# Exploring mutations in a minibinder against the penicillinase repressor

The target was the penicillinase repressor from Gammaproteobacteria: MKPNTTELEILKLLWQQEPRTAKEIHDAIAERFNWSYSSTRKTLERMGDKGLLSIGEQGNKKSYTAKVDKVPTLAAYAQEFAKNVLELDGPLPVAMFADSRLIESQELEELEHLLESLSEQDKRGQ

The starting design was a 66-residue minibinder: SKRERMRRRFRRLMRAAKSAKNPEKRKKLFSKLFMSGFMFHLEFGDEIDDEDEELYEELRRELRRQ

A model of the two together, with the target as the first chain:
């Protein structure tokens, strides 16, 4: 299941440091989204239902871990968008991601490799 | 609405990308345009309407010209 922009922001927090409690997630995002704690908890529940998060325990509180890996997830969604929505062929140039804030510079090589691999899978799956 | 704000940003980027004459600036603007469309797809791809489809068609057309 693909994340929306809000869910992606939460995943970005988790990819940097996990697990986190709902309070820790809320405290990190509340200023940006002007959300209530109830809204944060509902969003986390929906993300769990969508398969984006794993829910564990940290003491007596629920803790959240990203269930999807950052670079493979973004690569797969970007290639799907390019192929199925934009009807583009071939691998996406990694340069499209360089100024995006979604991908750190040290992640670009892995992204390029994955984008090429996904494009090869599409050819063979024809 | 967020949907409307993202549509407006996409259209501004599209206009800028189509009018850019400098090749390096143009390449950068089309990369931003792709990312804007991708972010919109991530946010609203499950509930596209006719206006959204027109945005995707325009993006598809312009990326093919590059």
């Amino acid at each position: 299941m693909k994340p929306n922009t809000t869910e992606l922001e939460i995943l970005k927090l988790l990819w940097q440091q996990e697990p986190r409690t709902a309070k820790e997630i809320h405290d990190a995002i509340a200023e940006r989204f002007n959300w209530s704690y109830s809204s944060t908890r509902k969003t986390l529940e929906r993300m769990g239902d969508k398969g984006l998060l794993s829910i564990g325990e940290q003491g007596n509180k629920k803790s959240y871990t990203a269930k999807v890996d950052k670079v493979p997830t973004l690569a797969a969604y970007a290639q799907e968008f390019a192929k199925n929505v934009l009807e583009l062929d071939g691998p996406l140039p990694v340069a499209m991601f360089a100024d995006s804030r979604l991908i750190e510079s040290q992640e670009l090589e892995e992204l390029e490799h994955l984008l090429e691999s996904l494009s090869e899978q599409d050819k063979r799956g024809q | 609405s967020k949907r409307e704000r993202m549509r407006r940003r996409f259209r501004r980027l599209m206009r800028a990308a189509k009018s850019a004459k400098n090749p390096e600036k143009r390449k950068k603007l089309f990369s931003k345009l792709f990312m804007s469309g991708f972010m919109f797809h991530l946010e609203f791809g499950d509930e596209i309407d006719d206006e959204d489809e027109e945005l995707y068609e325009e993006l598809r057309r312009e990326l093919r010209r590059q």

The site centered on a hydrophobic target surface formed by Tyr77, Phe81, Val85, Leu86, Met96, Phe97 and Leu102. Binder helix 2 covered it with Phe34, Met35, Phe38, Met39, His41 and Leu42. Helix 3 added Tyr56 and Leu59, while its Arg60 and Arg64 formed salt bridges with target Glu87.

All structures and binding effects described here were computed, and none was checked by experiment. Each variant was built from and compared with the template, the best design up to that point. Mutations always refer to the binder.

## M35Y + R60Y

Predicted binding was reduced by M35Y + R60Y. Met35 had touched target Phe97, Ser100 and Leu102, whereas Tyr35 reached only Ser100. Tyr60 stayed against target Leu86 but lost arginine's salt bridge to Glu87 and hydrogen bond to the Val85 backbone. Binder Arg64 also lost its salt bridge. Either rigid ring may have been a poor substitute for a flexible side chain.

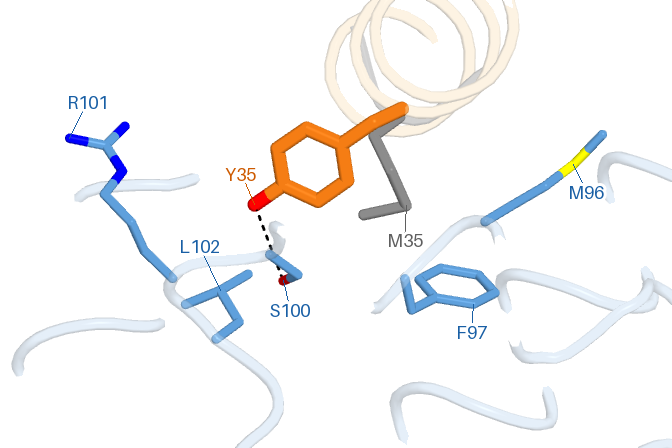
M35Y is shown near target Phe97, Ser100 and Leu102, with the old side chain gray, the new one orange and target residues blue. The close-ups each come from a single predicted structure, whose polar contacts are dashed; the description keeps to bonds found in a majority of the models.

## M35P + H41W

M35P + H41W underperformed severely in silico. Met35 had rested against target Phe97, and His41 against target Phe81, but the variant could not be placed reliably. Proline lacks the backbone hydrogen needed within a helix and may have distorted helix 2, although the bulky tryptophan could also have contributed.

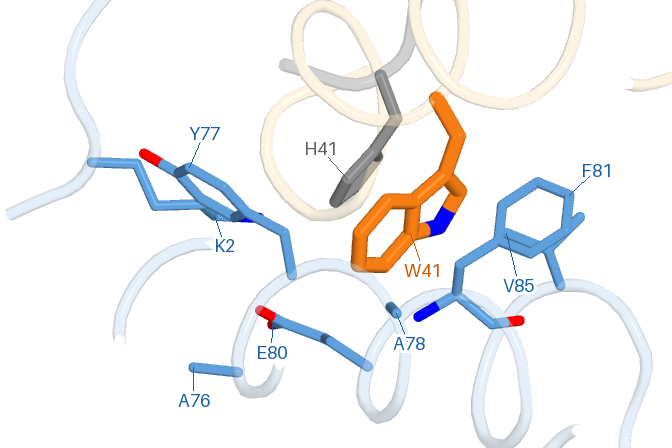
H41W is shown with target Tyr77, Glu80, Phe81 and Val85.

## K27A + K28R

With K27A + K28R, predicted binding was essentially unchanged, and the starting design remained the template. Lys27 had no stable partner and Lys28 only grazed target Asp99. Neither replacement engaged the target, suggesting that both positions were peripheral.

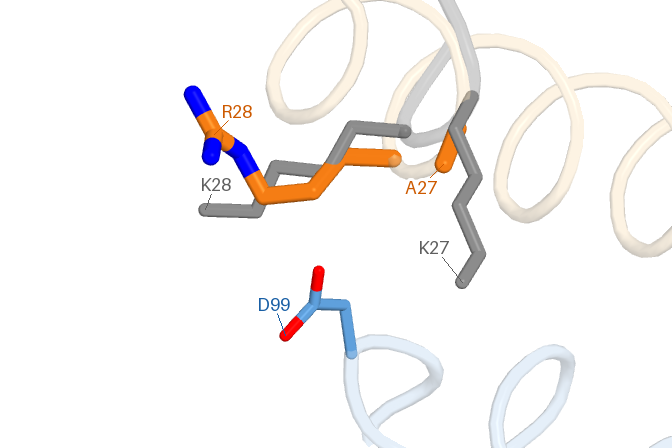
K27A + K28R is shown with target Asp99.

## E43D

E43D outperformed the starting design in silico and became the template. Glu43 had hydrogen-bonded to target Thr5. The shorter Asp43 instead formed a salt bridge with target Lys12 and, through its own backbone, a hydrogen bond to target Arg32. Binder Asp46 took over bonding to the Thr5 backbone. These gains apparently outweighed the nearby negative charge of target Glu9.

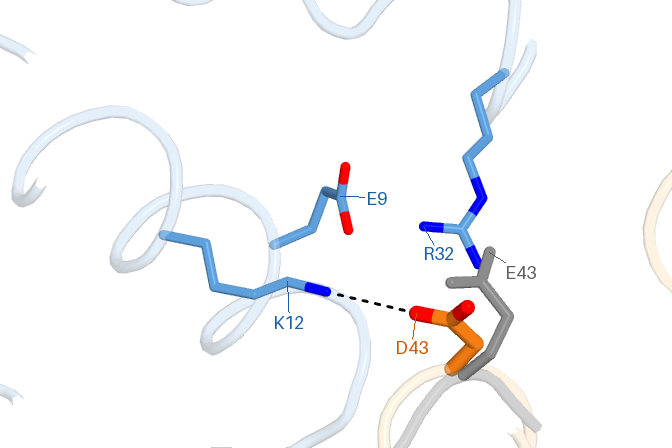
E43D is shown near target Glu9, Lys12 and Arg32, with the old binder overlaid on the new pose.

## H41N + L59K

The pair H41N + L59K was predicted to be highly damaging. His41 had leaned on target Phe81 and Leu59 on target Leu86, and no dependable binding mode emerged without them. Losing a ring and placing a charge against a hydrophobic surface were both plausible causes.

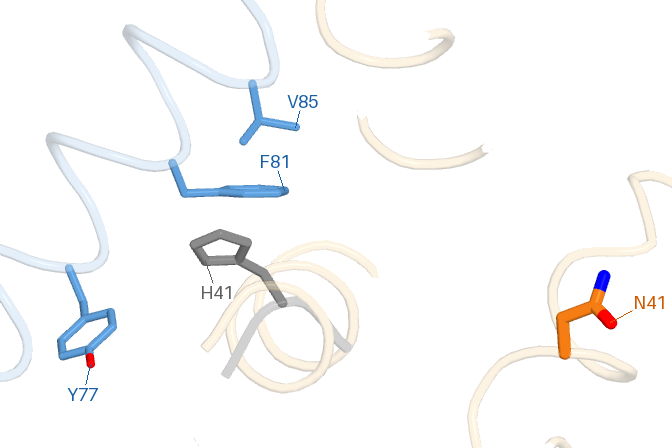
H41N is shown near target Tyr77, Phe81 and Val85, with the variant overlaid on the earlier pose.

## S31A + F34Y

S31A + F34Y improved predicted binding, and both mutations were carried forward. Ser31 had contacted target Met96, while Ala31 only brushed Ala95 and Met96. Phe34 had reached target Phe81, Leu86, Leu92 and Met96, of which Tyr34 kept just Met96. Elsewhere, binder Phe38 gained target Met96, and binder Lys2 and Met39 engaged target Thr5.

The sparser contacts at the mutated positions did not explain the gain. Alanine's preference for helices or the neighboring adjustments may have helped.

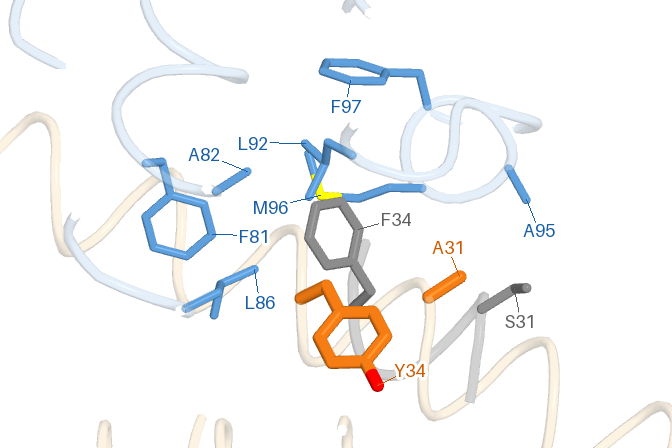
S31A + F34Y is shown with target Phe81, Leu86, Leu92, Ala95 and Met96.

## M39E + L59D

Predicted binding was sharply reduced for M39E + L59D. Met39 had nestled against target Thr5, Leu8 and Leu102, and Leu59 against target Leu86. The variant's placement was too uncertain to interpret. Carboxylates are costly to strip of water, so either could have been unfavorable against these largely nonpolar partners.

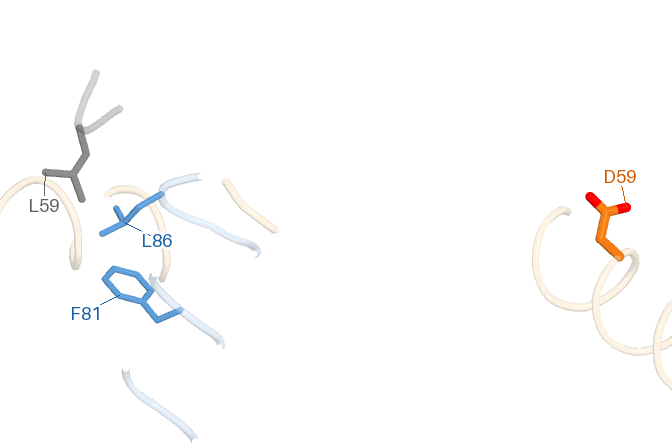
L59D is shown near target Phe81 and Leu86, with the variant overlaid on the earlier pose.

## M39E + D43R

M39E + D43R was predicted to be tolerated, leaving the template as it was. Glu39 lost methionine's packing. Asp43, which hydrogen-bonded to target Thr5 in this template, gave way to an arginine paired with target Glu9, while binder Leu42 gained target Leu8 and Tyr77.

Gains and losses may have canceled. Because Glu39 was acceptable here, L59D became the likelier cause of the preceding drop, though Arg43 could have masked a cost.

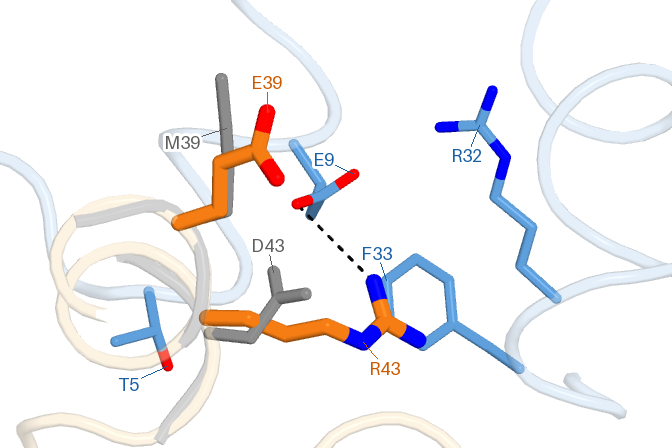
M39E + D43R is shown near target Thr5, Glu9 and Arg32, with the old binder overlaid on the new pose.

## F38N + R60Y

F38N + R60Y underperformed the template by a wide margin in silico. Phe38 had sat among target Tyr77, Ala78, Phe81 and Met96, while Arg60 bonded to the target Val85 backbone. Modeling gave no trustworthy complex. A small polar asparagine probably filled the hydrophobic center poorly, but its effect could not be separated from that of R60Y.

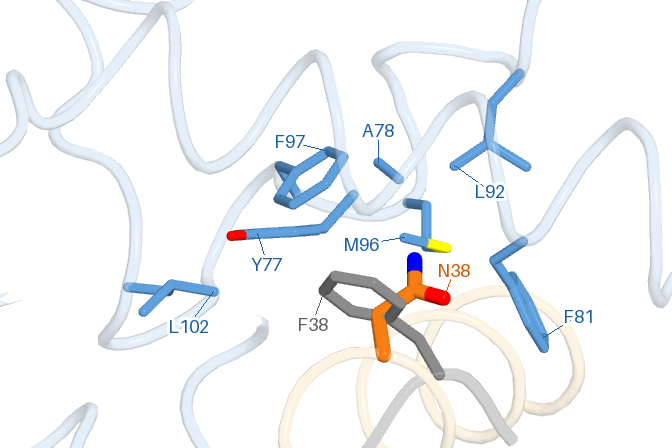
F38N is shown near target Tyr77, Ala78, Phe81 and Met96, with the variant overlaid on the earlier pose.

## A31S + M39F

Combining A31S + M39F was predicted to be very damaging. Ala31 had only skimmed the target, whereas Met39 fitted against target Thr5, Leu8 and Leu102. The new contacts could not be established. A rigid phenyl ring may have crowded a space that accepted flexible side chains, and restoring Ser31 may have added to the loss.

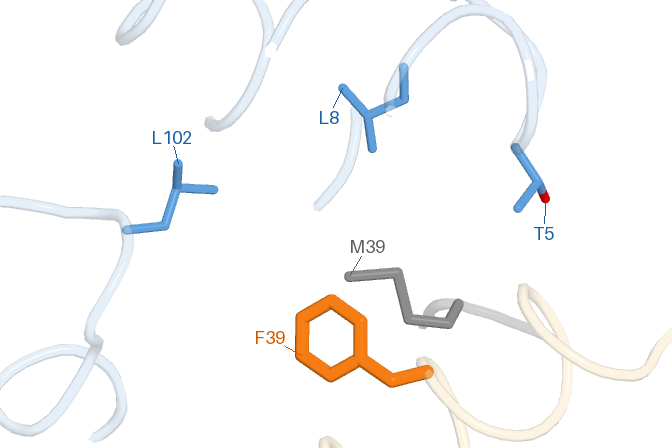
M39F is shown with target Thr5, Leu8 and Leu102.

## H41Y + D43R

H41Y + D43R was predicted to be advantageous and became the template. Tyr41 retained histidine's hydrogen bond to target Glu80 and contacts with Phe81 and Val85, and its larger ring also reached Tyr77. Arg43 exchanged target Thr5 for a salt bridge with Glu9, packing against target Arg32 despite their like charges. Binder Phe38 gained target Leu102 but lost Met96.

D43R had been neutral alongside M39E, which hinted at a benefit from Tyr41, but neither mutation was tested alone.

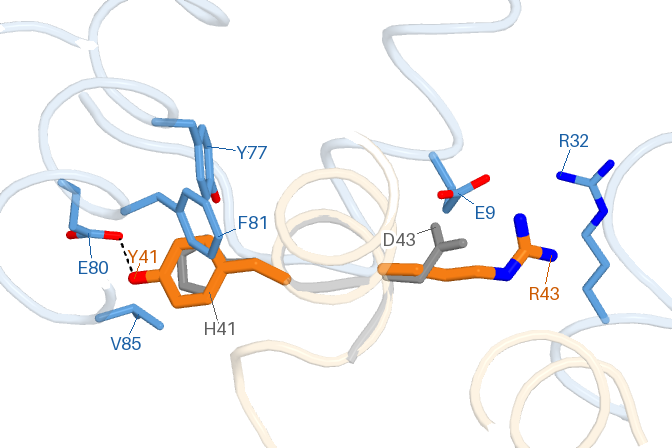
H41Y + D43R is shown near target Glu9, Arg32, Tyr77 and Glu80, with the old binder overlaid on the new pose.

## Y34F + Y56W

Y34F + Y56W greatly reduced predicted binding. Phe34 spread beyond target Met96 to Phe81, Leu86, Leu92 and Phe97, and Trp56 kept tyrosine's contacts with target Phe81 and Val85. Binder Tyr41 lost target Tyr77, but the contacts hardly accounted for so large a decline.

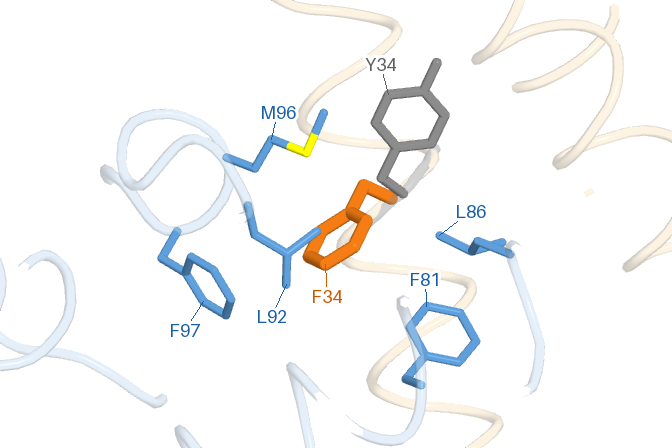
Y34F is shown with target Phe81, Leu86, Leu92, Met96 and Phe97.

## M35D

On its own, M35D underperformed in silico. Met35 had covered target Met96, Phe97 and Ser100, whereas Asp35 touched only Ser100, forming a hydrogen bond. That bond apparently could not repay the lost hydrophobic packing, consistent with Tyr35 also having lost target Phe97.

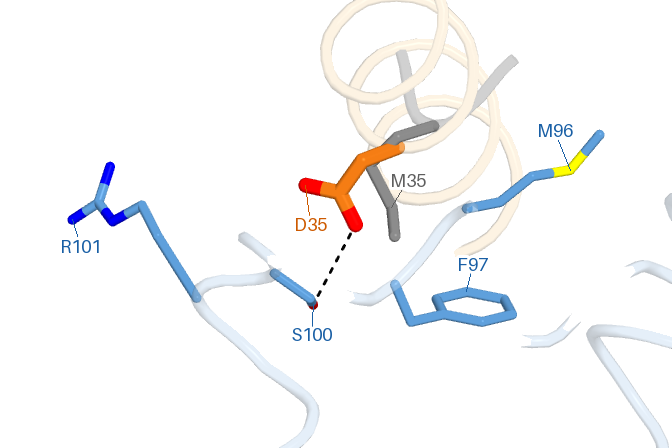
M35D is shown with target Met96, Phe97, Ser100 and Arg101.

## Y34F + M35D

Y34F + M35D was predicted to be severely damaging. Phe34 again made broad hydrophobic contacts, and Asp35 traded methionine's nonpolar partners for bonds to target Ser100 and Arg101, including a salt bridge. Yet the decline exceeded that of M35D alone, implicating removal of the Tyr34 hydroxyl. The contacts did not reveal why it mattered.

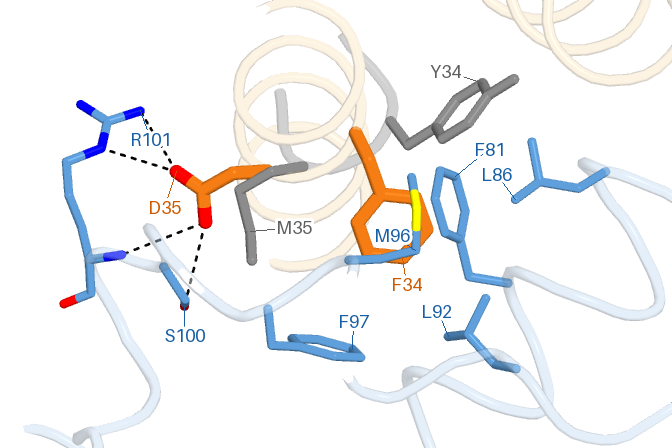
Y34F + M35D is shown with target Phe81, Met96, Phe97, Ser100 and Arg101.

## K28R

K28R left predicted binding about unchanged and was not retained. Neither side chain made a lasting target contact. Binder Tyr41 lost target Tyr77 here too, suggesting that this contact alone mattered little.

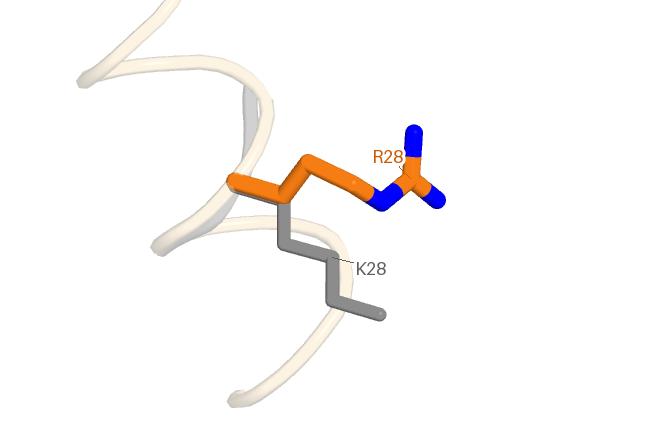
K28R is shown with no target residue close enough to draw.

## K32Q + M35D

The variant K32Q + M35D underperformed in silico. Lys32 had been unengaged, and Gln32 added a hydrogen bond to target Asp99. Asp35 again bonded to target Ser100 while losing Met96 and Phe97. The extra polar contact seemed unable to replace methionine's packing.

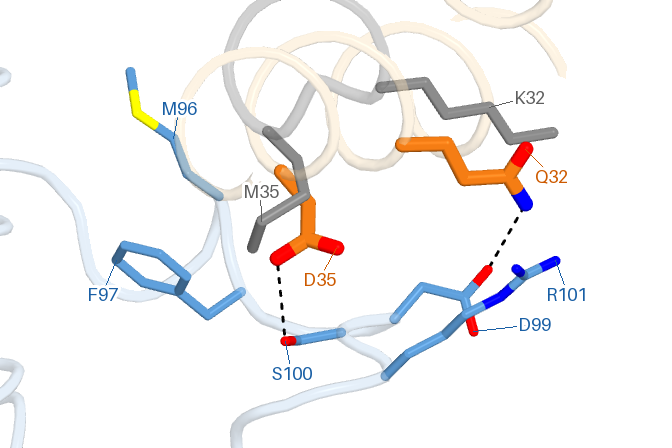
K32Q + M35D is shown with target Met96, Phe97, Asp99 and Ser100.

## S31A + F34Y + H41Y + E43R

The best design carried S31A + F34Y + H41Y + E43R and far outperformed the start in silico: SKRERMRRRFRRLMRAAKSAKNPEKRKKLFAKLYMSGFMFYLRFGDEIDDEDEELYEELRRELRRQ

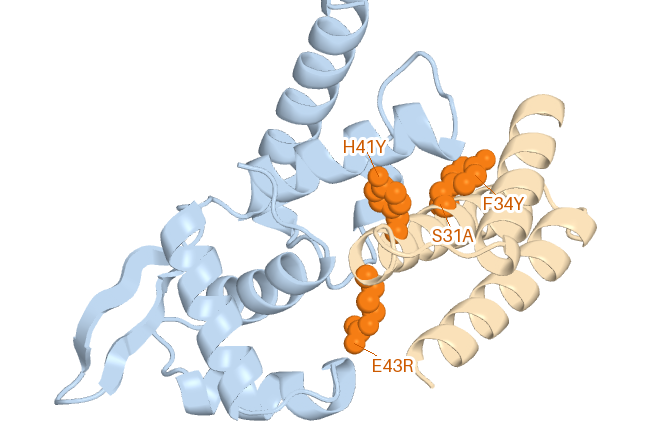
The final complex is shown with the target pale blue, the binder pale orange and side chains that differ from the start as orange spheres.

## What the predictions favored

The confidently modeled final interface had a hydrophobic center. Binder Phe38 lay among target Tyr77, Phe81 and Phe97, and flexible Met35 covered target Met96 and Phe97. Binder Leu42, Tyr56, Leu59 and Leu63 extended this surface from target Leu8 to Leu86. The predictions favored tyrosine over phenylalanine at binder position 34, accompanied by a small Ala31 and an aromatic Tyr41 able to hydrogen-bond to target Glu80.

At the rim, they favored complementary polar pairs: binder Arg43 with target Glu9, Asp46 with target Thr5, and Arg60 with target Glu87. Binder positions 27 and 28 tolerated the substitutions tried.

The clearest predicted liabilities in the binder were Asp35 and a return to Phe34, even though both added contacts. Proline or tyrosine at 35, asparagine at 38, phenylalanine at 39, tryptophan or asparagine at 41, tryptophan at 56, a charge at 59 and tyrosine at 60 also looked best avoided, although each was seen only alongside another mutation.